The target is the toxin RelG from the Bacteroidota/Chlorobiota group: MNWKIEYNKEAVRNLEKISLSDRNRIFKRISLLKEDPDLGKQLIGPLKGLRSLRIGNYRVIYKKETHIITVIIIAIGHRKNIYKK

The starting binder is a 126-residue nanobody: EVQLVESGGGLVQPGGSLRLSCAASGRTLSNDGMAWYRQAPGKGRELVAGIAPEDIIVYADSVKGRFTISRDNAKNTLYLQMNSLRPEDTAVYYCAAARPSRSPFSIIREEAIDYWGQGTLVTVSS

The two are predicted to dock like this:
Amino acid sequence: MNWKIEYNKEAVRNLEKISLSDRNRIFKRISLLKEDPDLGKQLIGPLKGLRSLRIGNYRVIYKKETHIITVIIIAIGHRKNIYKK
Amino acid sequence: EVQLVESGGGLVQPGGSLRLSCAASGRTLSNDGMAWYRQAPGKGRELVAGIAPEDIIVYADSVKGRFTISRDNAKNTLYLQMNSLRPEDTAVYYCAAARPSRSPFSIIREEAIDYWGQGTLVTVSS
Repeated sequence: MNWKIEYNKEAVRNLEKISLSDRNRIFKRISLLKEDPDLGKQLIGPLKGLRSLRIGNYRVIYKKETHIITVIIIAIGHRKNIYKK
Repeated sequence: EVQLVESGGGLVQPGGSLRLSCAASGRTLSNDGMAWYRQAPGKGRELVAGIAPEDIIVYADSVKGRFTISRDNAKNTLYLQMNSLRPEDTAVYYCAAARPSRSPFSIIREEAIDYWGQGTLVTVSS
């Protein structure tokens, strides 16, 4: 099954601040979610319902919308800063 | 030299559907970011949906789940499928394109758009 990938505008703005080489690494990892949307770790507490995908020091926060077979990328950032909201 | 021509606008009842098309000419735009923007009377032009290289797709919150952006690179054509239309979707819809760059995200910034179509009117009314 091939899942669709969508981005929130915030996630797109996050990517603008990331170097081209790091963006390419992040895109490669995000593309794996098309085949395996459960690849990222489930988050708990206030972030319940979201998942976190690791790429080195970067994290991709995403949501799996099973009813429309879509992964929504919520935020992308350095692990130190990504959970500040 | 690049020309974008929208079609498919019209009058539709609330809850109805329309499919917009944007035929591009002058060169192949498969590596460009492309987007639909809209402008309602008395309002600024706003992003509706965008598609960028690396299969990046973004939607305005107001249209998520109702609209679907797609493109056919063989036909050099961008599409917007609009379902469950509401009166607040009434606007002139513009096709937009941004040249390839190191930032594939130019499409979310109106001021960074390189090419605009002339627009197609969508009216959602009883």

The site combines a strand of RelG, around Glu6 and Tyr7, with a helical surface where Val12, Leu15 and Phe27 lie among charged residues, including Lys9, Arg13, Glu16, Arg23 and Lys34. The nanobody's CDR2 runs along the strand and reaches the helices, CDR3 covers the surface around Val12 and Glu16, and framework Leu47 rests against target Lys9. Numbering is sequential along each chain, with no antibody scheme. However plausible they look, the structures and binding effects here are all computed, and none is measured. Each mutant is made from and compared with the reference, the best design so far.

With Ile56→Leu and Ile57→Gln applied in CDR2, binding is predicted to be maintained. Leucine lies against target Tyr7 and Phe27 as isoleucine does. Position 57 hydrogen-bonds to Tyr7 backbone to backbone, which may be why a polar side chain can replace a hydrophobic one. The starting design remains the reference.

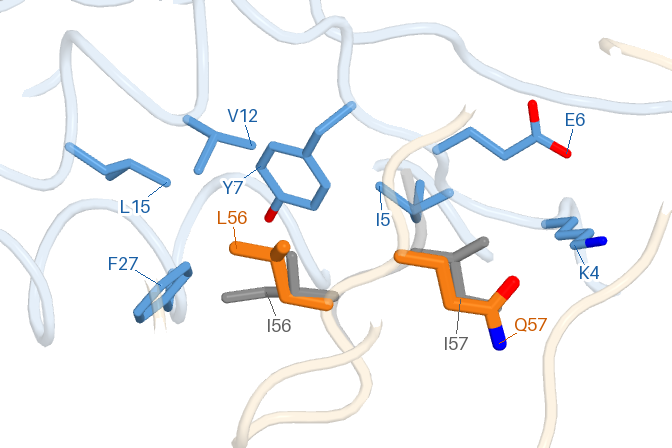
Ile56→Leu and Ile57→Gln near target Tyr7 and Phe27, with old side chains in gray, new ones in orange and target residues in blue. Each close-up shows one of several predicted models, with close polar atoms joined by dashes; only those that persist from model to model count as bonds in the text.

The modelled interaction between RelG and the Ile108→Asp mutant suffers. In the reference, this CDR3 isoleucine covers target Val12 and Arg13. The mutant cannot be placed reliably, but a short carboxylate is presumably a poor cover for valine, even with an arginine nearby.

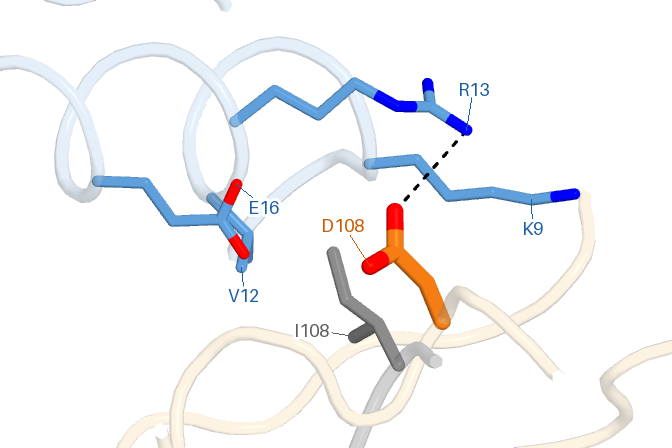
Ile108→Asp with target Lys9, Val12, Arg13 and Glu16.

Against the reference, Phe105→Val with Ile108→Asp likely loses on predicted binding. The Phe105 ring in CDR3 spans target Val12, Leu15, Glu16, Arg23 and Phe27, a reach valine could hardly match. Still, the mutant's geometry is uncertain and Asp108 is unfavorable alone, so the cost of removing the ring cannot be separated out.

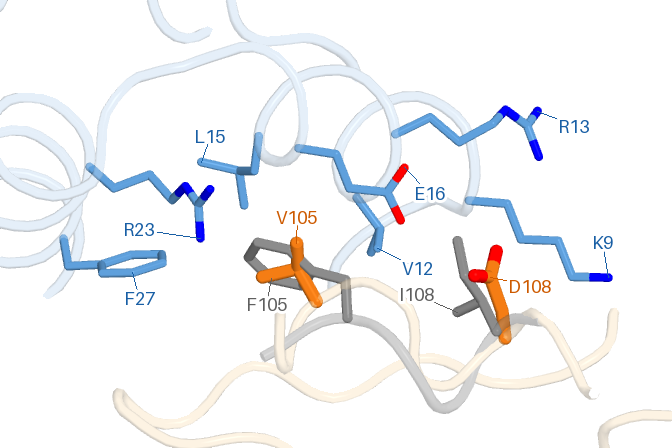
Phe105→Val and Ile108→Asp among target Val12, Arg13, Leu15 and Phe27.

With Ile57→Tyr and Val58→Ile in CDR2, computed binding stays about level. The backbone bond from position 57 to target Tyr7 persists. Val58 touches target Asn8, Lys9 and Val12, whereas Ile58 keeps only Val12, and the salt bridge from binder Asp55 to target Lys34 disappears. The contacts do not explain why these losses cost so little. Neither substitution is kept.

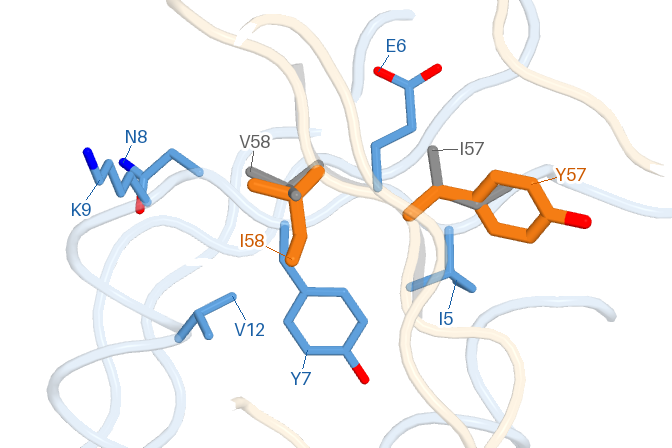
Ile57→Tyr and Val58→Ile alongside target Tyr7, Asn8, Lys9 and Val12.

For the mutant carrying Asp32→Asn in CDR1 and Pro104→Ser in CDR3, the predicted interaction is essentially unaffected. Neither original residue holds a steady contact with RelG, which fits a neutral result, although the mutant's own placement is unclear. The reference stands.

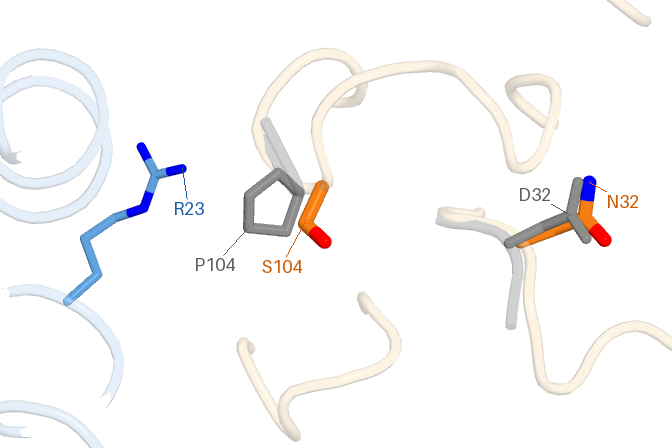
Asp32→Asn and Pro104→Ser, shown with target Arg23.

Compared with the reference, Ile56→Val with Ser103→Asp is expected to lose on binding. Ile56 sits against target Tyr7 and Phe27, while Ser103 in CDR3 grazes Glu16 and Arg23. An aspartate there might repel Glu16, but with paired substitutions and no dependable structure, that is only an inference.

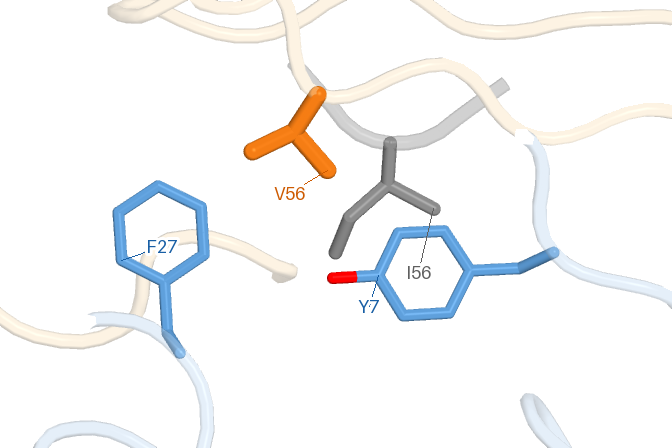
Ile56→Val beside target Tyr7 and Phe27.

With Ile107→Pro and Ile108→Val applied in CDR3, predicted binding is reduced. Ile107 has no lasting contact with RelG, but its neighbor Ile108 lies on target Val12 and Arg13. Proline could bend the loop away from that surface, or the shorter valine could cover it less well. The mutant's structure is too uncertain to decide between them.

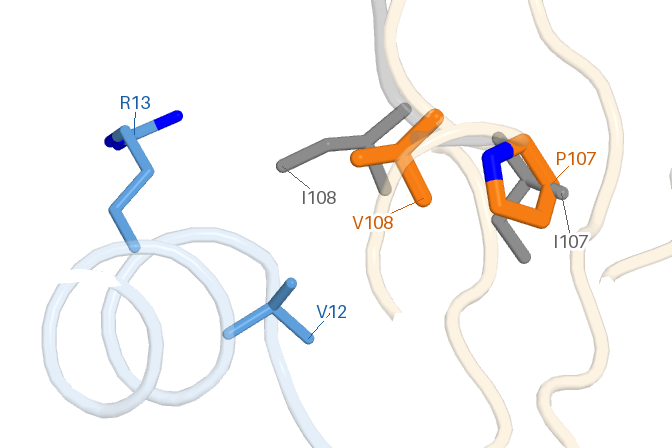
Ile107→Pro and Ile108→Val near target Val12 and Arg13.

The computed interaction between RelG and the mutant with Ile56→Val and Pro104→Gln benefits. Val56 retains target Tyr7 and Phe27 and here also reaches Leu15, so the smaller side chain may seat more closely. Position 104 stays clear of the target before and after, though removing proline could relax CDR3. Either substitution might be responsible, and both enter the new reference. The result also points suspicion toward Asp103 in the earlier Val56 mutant.

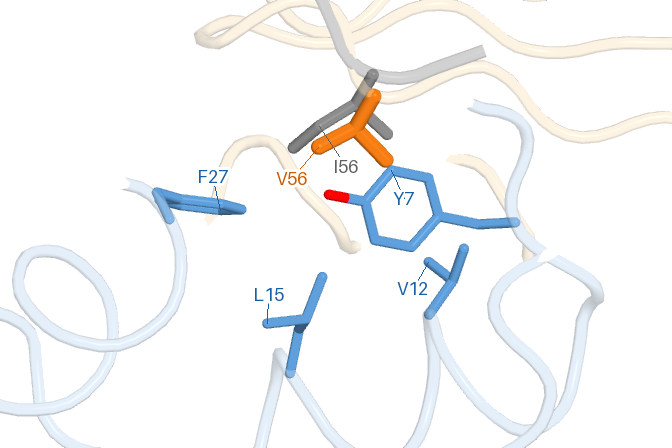
Ile56→Val with target Tyr7, Val12, Leu15 and Phe27.

Against this reference, Glu54→Pro likely wins on predicted binding. Both side chains lean from CDR2 onto target Phe27, so the partner stays the same while the chemistry changes. Proline's nonpolar ring plausibly suits an aromatic neighbor better than a charged glutamate does, and its restricted backbone may steady the loop. As the only substitution, Pro54 earns the credit and is carried forward.

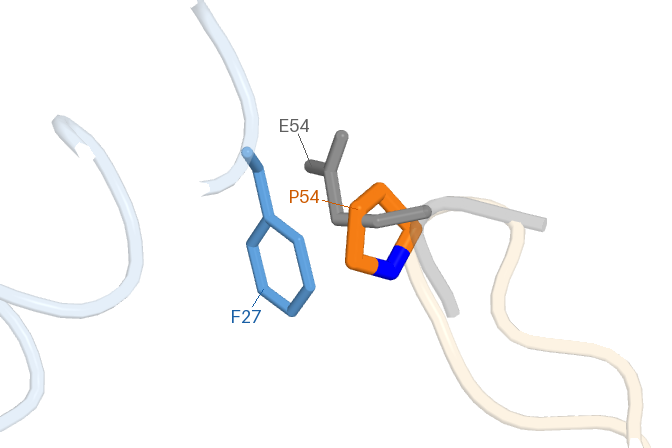
Glu54→Pro next to target Phe27.

With Ile108→Val and Ile113→Leu in CDR3, modelled binding is maintained. Val108 still covers target Val12 and Arg13 and also touches Lys9, while neither residue at 113 engages RelG consistently. A smaller aliphatic side chain thus seems acceptable at 108, making Pro107 the likelier cause of the earlier loss. The reference is unchanged.

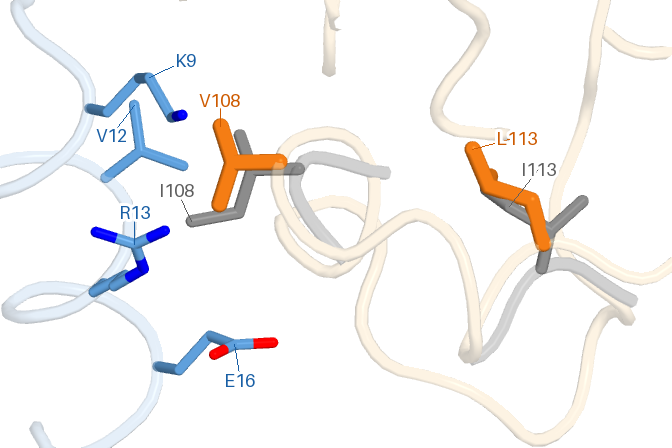
Ile108→Val and Ile113→Leu, shown with target Lys9, Val12, Arg13 and Glu16.

In the mutant with Val58→Ile and Ile108→Glu, the predicted interaction suffers badly. Glu108 stays on target Val12 and Arg13 and even forms a salt bridge with the arginine, but it brings its negative charge close to target Glu16. Ile58 keeps target Tyr7, Asn8 and Lys9 while losing Val12, and binder Phe105 lets go of both Val12 and Glu16. Repulsion and poorer burial of Val12 probably outweigh the new bridge, though each substitution's share is unknown.

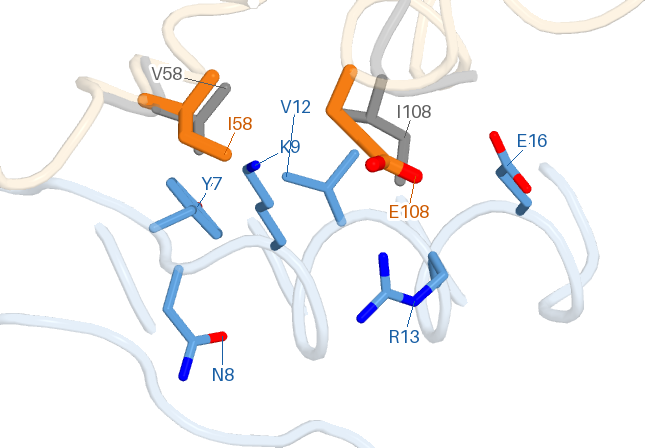
Val58→Ile and Ile108→Glu among target Tyr7, Lys9, Val12, Arg13 and Glu16.

Set against the reference, Arg109→Tyr is expected to lose heavily on binding. This CDR3 arginine forms a salt bridge with target Glu16, which a neutral tyrosine cannot replace. The mutant has no trustworthy placement, but so large a loss from one substitution suggests that the charge pair helps anchor the loop.

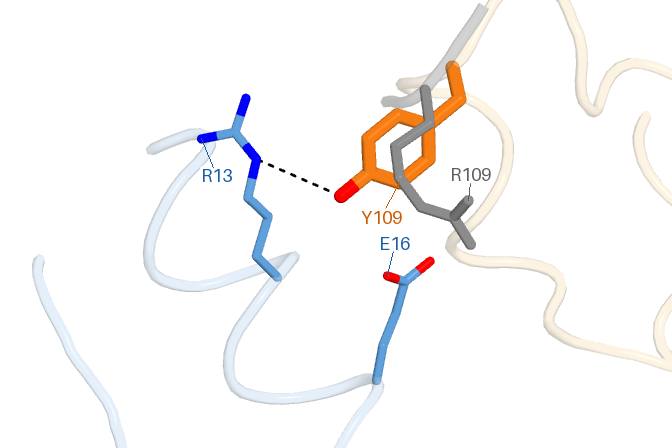
Arg109→Tyr near target Arg13 and Glu16.

With Ile57→Tyr and Ser103→Asn applied, computed binding is enhanced. Tyr57 preserves the backbone bond to target Tyr7. Where Ser103 only brushes target Glu16 and Arg23, Asn103 rests against Glu16 and hydrogen-bonds to its backbone, as a neutral amide can without adding a like charge. That is an appealing explanation, but this pair does not isolate it. Both substitutions join the reference.

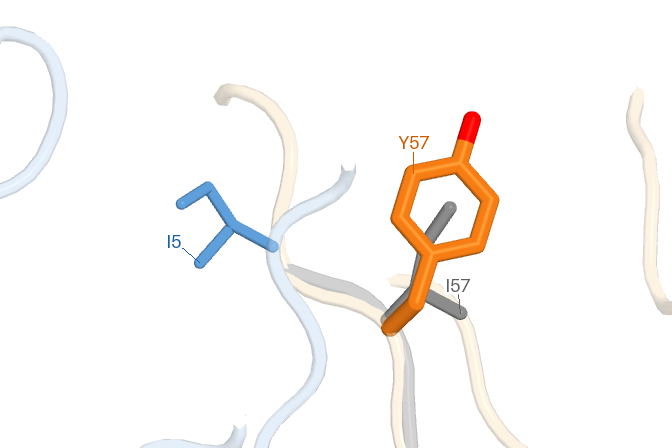
Ile57→Tyr beside target Ile5.

The modelled interaction between RelG and the mutant with Gln104→Tyr and Ile108→Arg suffers greatly. Gln104 only skims target Arg23, whereas Ile108 covers Val12 and Arg13. An arginine at 108 would trade that compact nonpolar cover for a positive charge beside Arg13. This fits the other charged substitutions there, but the mutant's geometry is unresolved and the tyrosine may contribute.

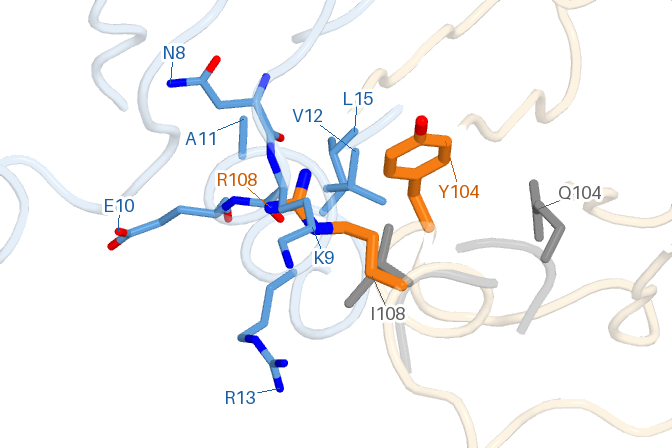
Gln104→Tyr and Ile108→Arg laid onto the reference's pose, with target Lys9, Val12, Arg13 and Leu15.

Against the reference, Tyr59→Phe with Asn103→Val loses on predicted binding. Phe59 in CDR2 keeps the contact with target Glu6 and adds a backbone bond to Tyr7. Valine's side chain cannot hydrogen-bond, and Val103 scarcely reaches target Glu16. Nearby, binder Ser106 loses its hydrogen bond to Glu16, and Ile108 comes off Arg13. New contacts from binder Lys64 to target Ile72 and from binder Gln104 to target Arg23 apparently do not compensate. The disruption around Glu16 makes Val103 the likelier cause.

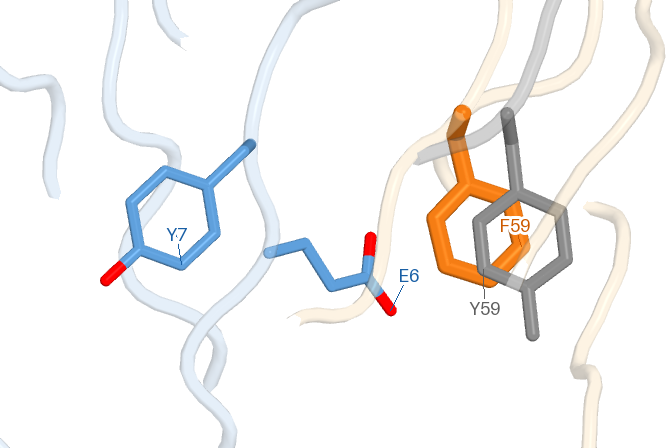
Tyr59→Phe alongside target Glu6 and Tyr7.

With Asn103→Ser alone, binding is predicted to hold about steady. Serine gives up the asparagine's packing but still hydrogen-bonds to target Glu16. Binder Ser106 gains a backbone hydrogen bond to Glu16, while Phe105 loses target Phe27. Either small, neutral polar residue seems to serve, which hints that Tyr57 contributes to the earlier gain, although its unchanged backbone bond does not explain how. The reference keeps Asn103.

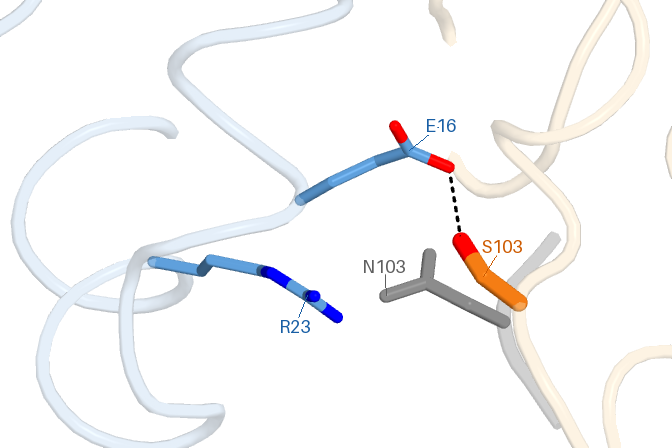
Asn103→Ser near target Glu16 and Arg23.

The best design overall carries Glu54→Pro, Ile56→Val, Ile57→Tyr, Ser103→Asn and Pro104→Gln. It is predicted to bind far better than the start, with moderate confidence in the modelled interface. Its sequence is: EVQLVESGGGLVQPGGSLRLSCAASGRTLSNDGMAWYRQAPGKGRELVAGIAPPDVYVYADSVKGRFTISRDNAKNTLYLQMNSLRPEDTAVYYCAAARPSRNQFSIIREEAIDYWGQGTLVTVSS

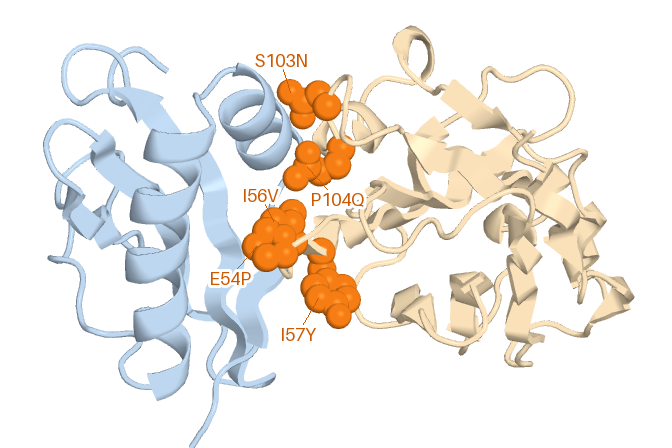
The final complex, with RelG in pale blue, the nanobody in pale orange and the side chains that differ from the start as orange spheres.

The predictions favor a binder that pairs with RelG's strand, covers its hydrophobic patch and complements the charges around it. In CDR2, that means compact nonpolar residues: Pro54 on target Phe27, Val56 on Tyr7 and Phe27, and Val58 on Tyr7, Lys9 and Val12. Position 57 bonds to Tyr7 through its backbone and accepts varied side chains, with tyrosine perhaps preferred. Binder Asp55 pairs with target Lys34, and binder Tyr59 lies against Glu6.

In CDR3, the favored designs keep the Phe105 ring across the patch and isoleucine or valine at 108 over target Val12. Target Glu16 is best met by a positive Arg109 and by neutral hydrogen-bond donors, Ser106 and either asparagine or serine at 103. The predictions argue most clearly against losing Arg109 or putting a charge at 108. On the weaker evidence of paired substitutions, they also discourage an acidic or nonpolar residue at 103 and proline at 107.